Q: The target is the bacterial FAD assembly factor SdhE: MMIDLPDADLSPRRKRLIFRSDHRGTKEMDLLLGSFARKHIATMDEAMVDRFEVLLEMSDPDLYHWITGQEPTPPEWDDALMDMLKAHRYR

The starting minibinder is: HLSPKEIKVIKLAIEIERLERAMAGLEEGSEEYKEARRARMRAIIALHAAKREIRREEEKANQ

Computed backbone of the complex, before any changes:
Amino acid sequence: MMIDLPDADLSPRRKRLIFRSDHRGTKEMDLLLGSFARKHIATMDEAMVDRFEVLLEMSDPDLYHWITGQEPTPPEWDDALMDMLKAHRYR
Amino acid sequence: HLSPKEIKVIKLAIEIERLERAMAGLEEGSEEYKEARRARMRAIIALHAAKREIRREEEKANQ
């Protein structure tokens, strides 16, 4: 069982997802999604990586409003990934 | 000459564009806007899943 994966061992897909998370276009979303991806992408299973990839296609205002609880999370996203995002604090 | 999955991708892309145009003409607080926004979200999810299936099949065929 691997406990930690160095960034150098990540697949090209996972590295690209970190890059996309860091380059959202606003400081708040870069920080939120970038830190989340750096913390979690190496340990996600493939199903979760698939979900995260689709999540990055949503608009930043939608994501921010769902994650912060300003709008109800739609049923399509009311899952473990969103729970992790809502619990994510800069640690 | 397009596969069923490629046709699905094209149809979803067209639907997304149509929904985006509909949203631009709707008031953001309206129920019509909210319904279109959610339909667009569902179409994006479906589009990504279809593209991923095509990519997976292509990678498998090339091995």

All effects on binding are estimated from modeled structures, and neither the structures nor the effects have been tested experimentally.

What does R52H in the binder do?

A: Computed binding goes down, so the starting design remains the incumbent. Position 52 lies in the binder's second helix, but neither version can be placed reliably on the target, so contacts offer no explanation.

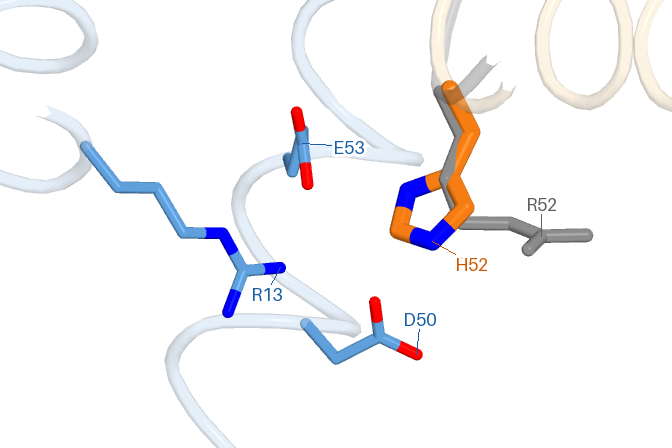
R52H is overlaid near target R13, D50 and E53, with the old side chain gray, the new one orange and target residues blue. Dashes in these pictures mark polar contacts in a single prediction; the text goes by what most predictions agree on, which may be fewer bonds.

Q: What if R52H comes with L47K and H48W, on the same helix?

A: Computed binding goes up sharply, and this mutant becomes the incumbent. A defined interface appears: W48 rests against target D50, E53 and V54, H52 grazes target R13 and D50, and K47 makes no lasting contact. Tryptophan's broad ring plausibly provides an anchor, though this mutant cannot separate the changes.

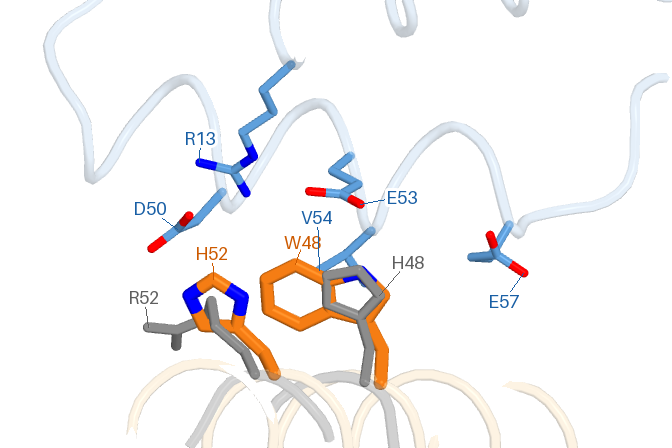
H48W and R52H are shown with target R13, D50, E53, V54 and E57.

Q: And adding A13Q, in the binder's first helix?

A: It outperforms the incumbent by a wide margin in silico and is carried forward. Neither alanine nor glutamine here touches the target consistently, so the effect is presumably indirect. W48 trades target D50 for E57, while H52 settles against target D50 and hydrogen-bonds to E53.

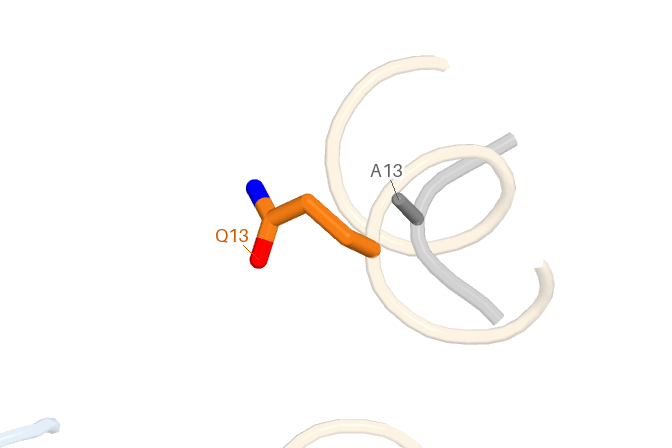
A13Q is shown, with no target residue near enough to draw.

Q: Back on the second helix, how does M41I fare?

A: Computed binding drops steeply. M41 nestles against target M58, W66, P74 and E76, and with isoleucine the binder has no dependable placement. A flexible, unbranched chain probably fits this largely nonpolar patch better than a shorter, branched one.

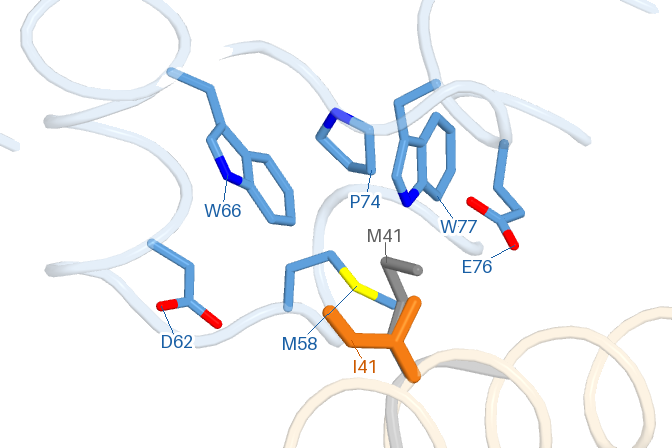
M41I is overlaid on the earlier pose beside target M58, W66, P74 and E76.

Q: What about restoring arginine with H52R?

A: That mutant underperforms badly in silico, so H52 stays. Arginine forms a salt bridge with target D50 but gives up the hydrogen bond to E53. Binder R56 also loses its bridge to D50, and binder R55 its packing against target R13. Histidine seems to suit its neighbors in this interface, an advantage it lacks in the starting design.

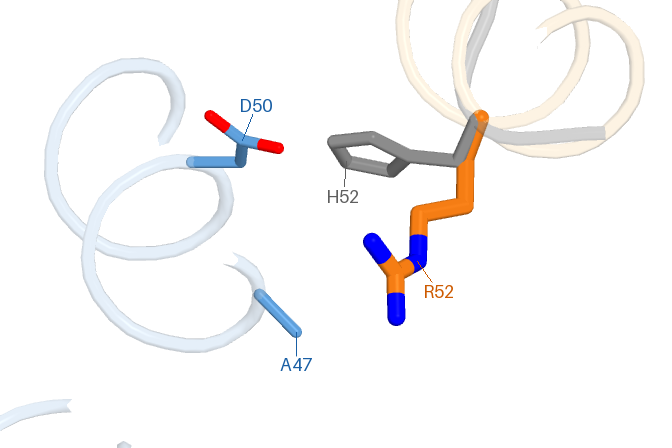
H52R is overlaid near target A47 and D50.

Q: Suppose I45K, W48R and H52A are combined?

A: Computed binding goes far down, and the binder's position becomes uncertain. In the incumbent, I45 leans on target E76 and W77, W48 covers target E53, V54 and E57, and H52 supplies its hydrogen bond. Positive charges apparently cannot replace those contacts, even on an acidic surface.

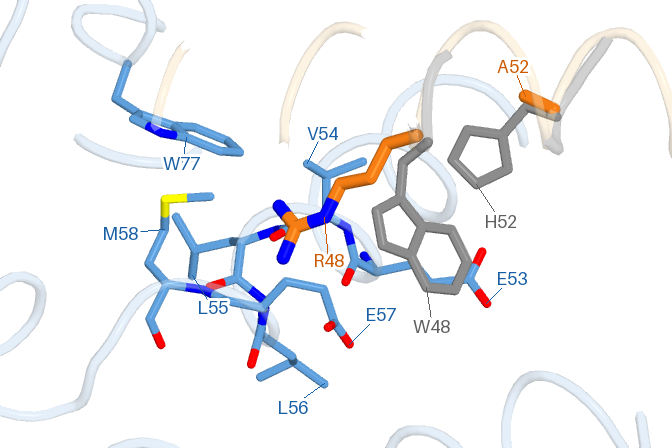
H52A and W48R are overlaid on the earlier pose near target E53, V54 and E57.

Q: How about R37F, M41L and I45N?

A: The mutant heavily underperforms in silico, with no clear docking arrangement. Phenylalanine cannot make R37's salt bridges to target D62 and E71, leucine reshapes position 41, and asparagine puts a polar group where I45 meets target W77. Any of these could contribute.

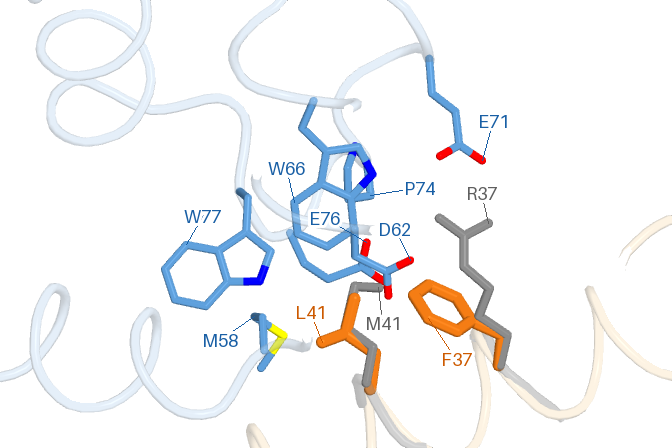
M41L and R37F are overlaid on the earlier pose near target M58, D62, W66 and E71.

Q: What does W48H do alone?

A: It sends computed binding sharply down and leaves the interface undefined. Histidine's smaller, more polar ring probably cannot span target V54 and the carbon stems of E53 and E57. This isolates W48 as important to the incumbent.

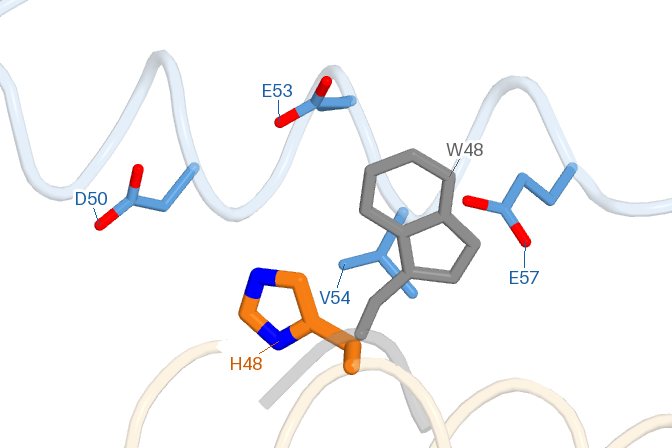
W48H is shown with target D50, E53, V54 and E57.

Q: And M41A?

A: It underperforms greatly in silico, with no reliable placement. Alanine's methyl group likely falls short of target M58, W66 and P74. Together with M41I, this suggests the site needs reach and shape as well as nonpolar character.

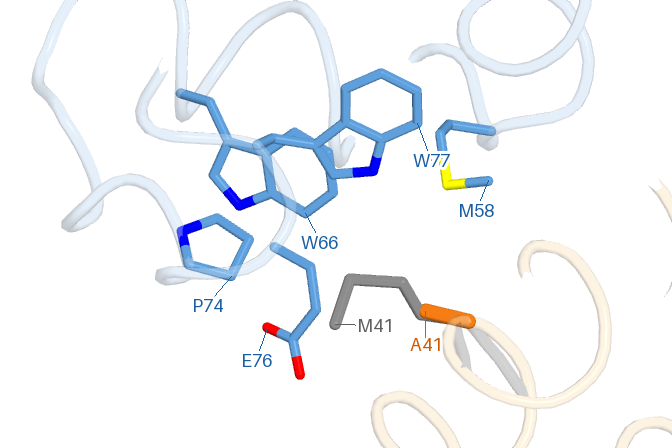
M41A is overlaid on the earlier pose beside target M58, W66, P74 and E76.

Q: What comes of R38F, R40K and I45V?

A: Computed binding falls a long way, and the pose is unresolved. The changes remove the charge that pairs R38 with target E76, alter R40, which only brushes target E57, and shorten I45 beside target E76 and W77. Their individual costs are unclear.

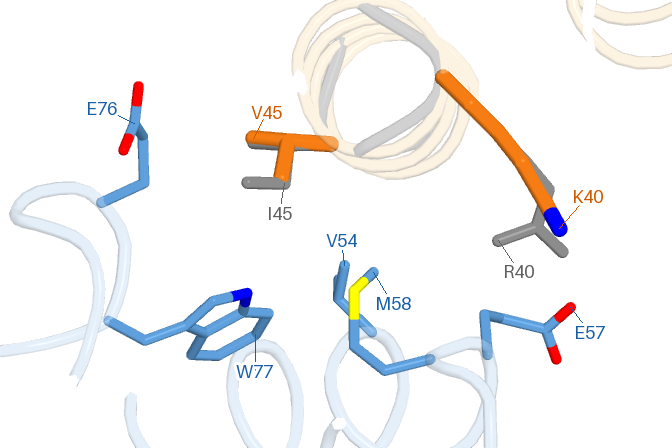
I45V and R40K are overlaid on the earlier pose near target E57, E76 and W77.

Q: How do R37K, H52R and R55Y compare with the incumbent?

A: They underperform it by a large margin in silico. K37 keeps the salt bridge to target D62 but not E71, perhaps because lysine lacks arginine's broad charged tip. R52 pairs with target D50 without bonding to E53, Y55 loses touch with target R13, and binder R38's bridge to target E76 disappears.

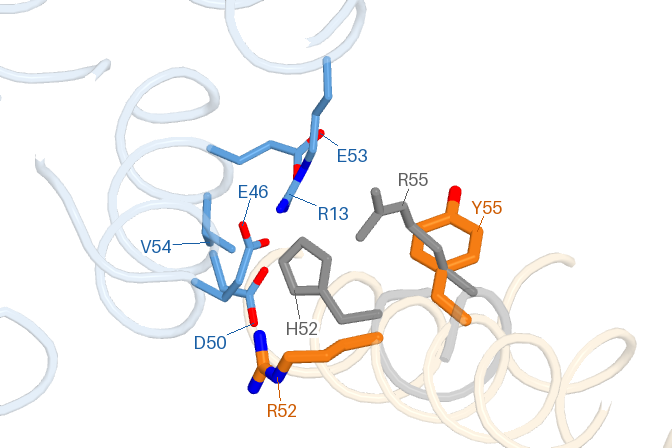
H52R and R55Y are shown with target R13, D50 and E53.

Q: What about R38S, K51M and H52R?

A: Computed binding goes down steeply. S38 loses the bridge to target E76, position 51 has no steady contact either way, and R52 only skims target D50. As with H52R alone, R55's packing against target R13 and R56's bridge to target D50 vanish, making that change a likely contributor.

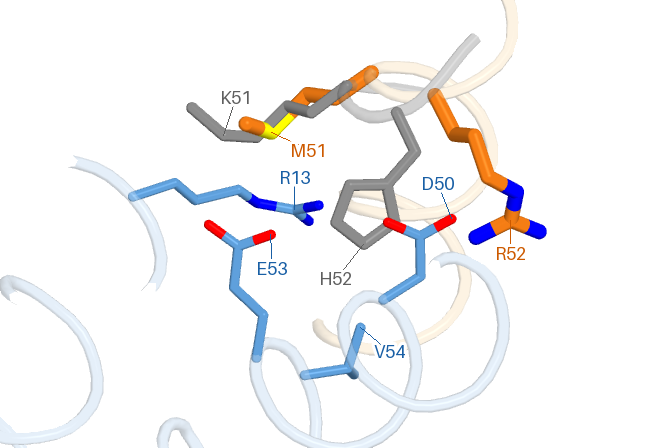
H52R and K51M are shown with target R13, D50, E53 and V54.

Q: And M41N, H52N and R55Y together?

A: In silico they underperform severely, leaving no settled pose. N41 is short and polar for the patch around target W66, N52 may not reach target E53, and Y55 replaces the arginine lying against target R13. The blame cannot be divided.

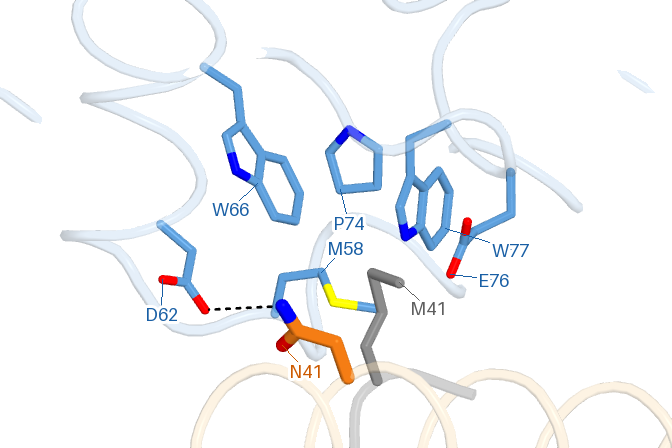
M41N is shown with target M58, W66, P74 and E76.

Q: What happens with I44V, R55F and R56L?

A: There is a large drop in computed binding, and docking becomes uncertain. Valine trims the side chain that meets target E57 and M58, while leucine cannot keep R56's salt bridge to target D50. Removing both arginines may also weaken the modeled attraction to this acidic face.

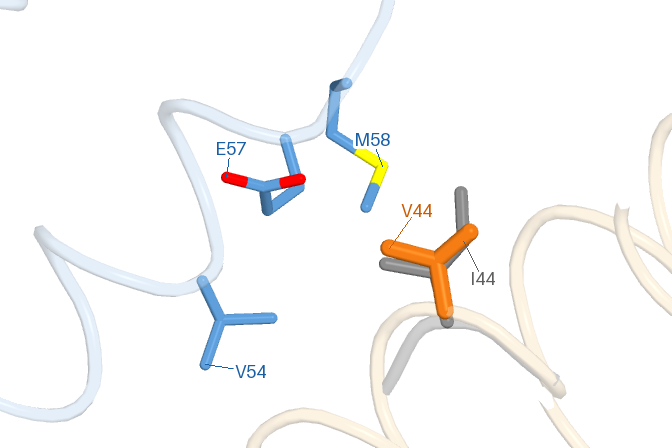
I44V is overlaid on the earlier pose near target V54, E57 and M58.

Q: How does the mutant with M41I, W48H and H52R do?

A: It strongly underperforms in silico and cannot be positioned with confidence. Each change is already costly alone, and together they presumably disturb the contacts around target W66, V54 and E53.

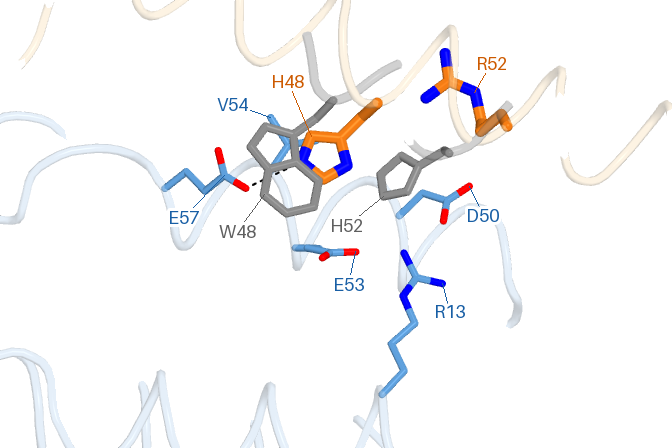
W48H and H52R are shown with target D50, E53, V54 and E57.

Q: What of R38S, K47V and W48H?

A: Computed binding goes far down, with no well-defined complex. R38's bridge to target E76 is no longer possible, and K47 has no stable contact to lose. Removing tryptophan from target E53, V54 and E57 could suffice to explain the drop, given W48H alone.

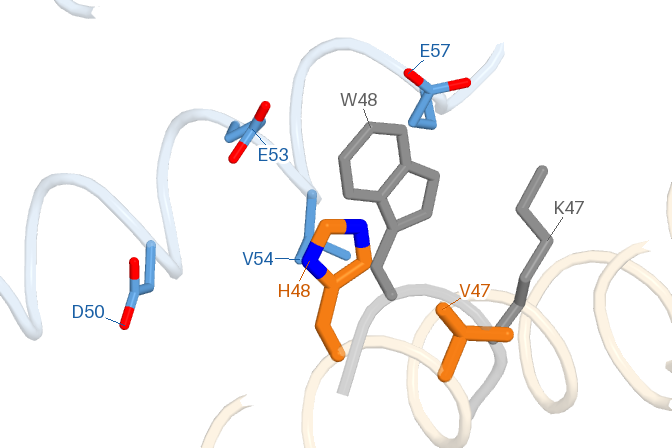
W48H and K47V are shown with target D50, E53, V54 and E57.

Q: And R38S with K51I and E58R?

A: This mutant outperforms the incumbent in silico and replaces it. None of the new side chains holds a steady target contact, R38's bridge to target E76 is gone, and R55 stops packing against target R13. The contacts at the changed positions don't explain the gain, but that bridge is evidently dispensable here.

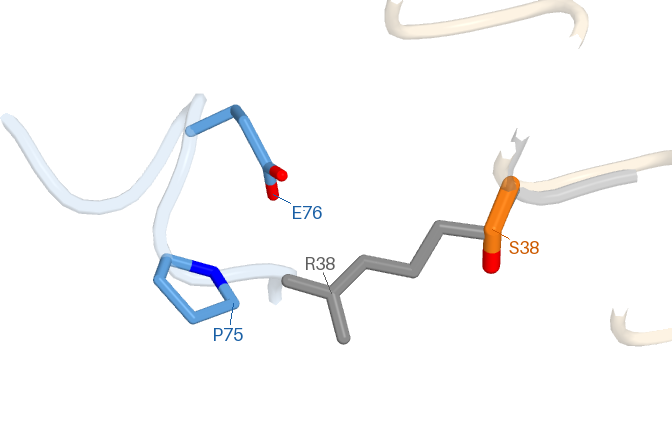
R38S is shown with target P75 and E76.

Q: From there, what do M41G, I45Y and R55N do?

A: They take computed binding sharply down, and the placement is unreliable. Glycine removes the side chain now touching target W66, P74, E76 and W77, and may loosen the helix. Tyrosine may crowd I45's spot by target W77, and asparagine cannot form the salt bridge R55 now makes with target E53.

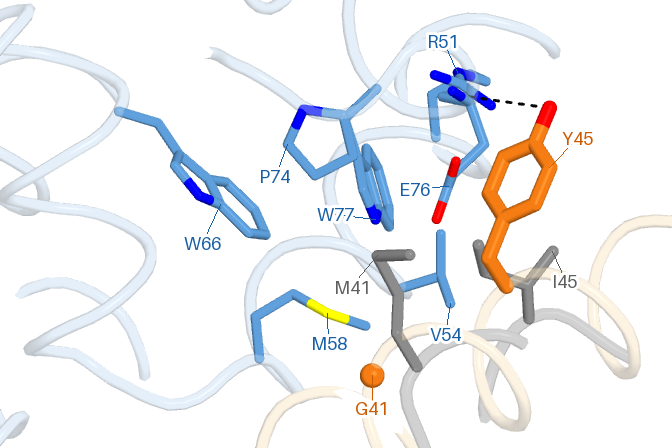
I45Y and M41G are overlaid on the earlier pose near target W66, P74, E76 and W77.

Q: How about R37L, H52K and R56Y?

A: The mutant underperforms markedly in silico, without a trustworthy pose. Leucine forfeits the bridges to target D62 and E71, and lysine replaces the ring that fits against target D50 and bonds to E53. R56 only grazes target D50 in this incumbent, so the other changes seem likelier causes.

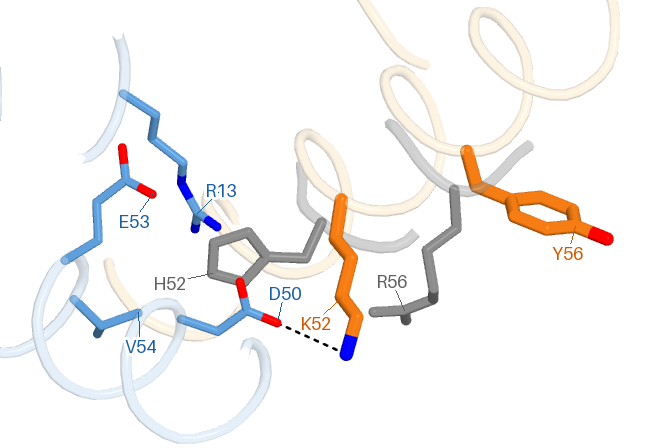
H52K and R56Y are shown with target R13, D50, E53 and V54.

Q: Which design is best overall?

A: The one carrying A13Q, R38S, L47K, H48W, K51I, R52H and E58R. Its computed binding is far above the start's, and its interface is confidently predicted.

Its sequence is: HLSPKEIKVIKLQIEIERLERAMAGLEEGSEEYKEARSARMRAIIAKWAAIHEIRREREKANQ

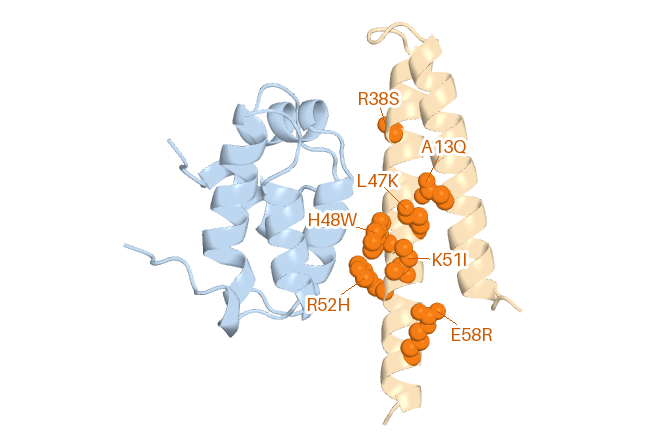
The whole final complex shows the target in pale blue and the binder in pale orange, with side chains that differ from the start as orange spheres.

Q: So what does this target want from a binder?

A: The predictions favor a helix with a nonpolar center, flanked by partners for the target's acidic residues. In the center, they favor a long, flexible methionine at 41 against target W66, P74, E76 and W77, and a broad tryptophan at 48 across target E53, V54 and E57. Between them, binder I44 meets target M58 and binder I45 meets target E76 and W77.

At one end, R37 bridges to target D62 and E71. At the other, H52 lies against target D50 and hydrogen-bonds to E53, while R55 pairs with E53 despite the nearby positive charge of target R13. Single changes support M41, W48 and H52, whereas the case for the other interface residues rests on contacts and combined changes. Glutamine at binder position 13 is also favored, without steady target contact.

The predictions argue against shortening or branching the side chain at 41, shrinking the ring at 48, returning arginine to 52 in this interface, or trading close packing for positive charge simply because the target is acidic.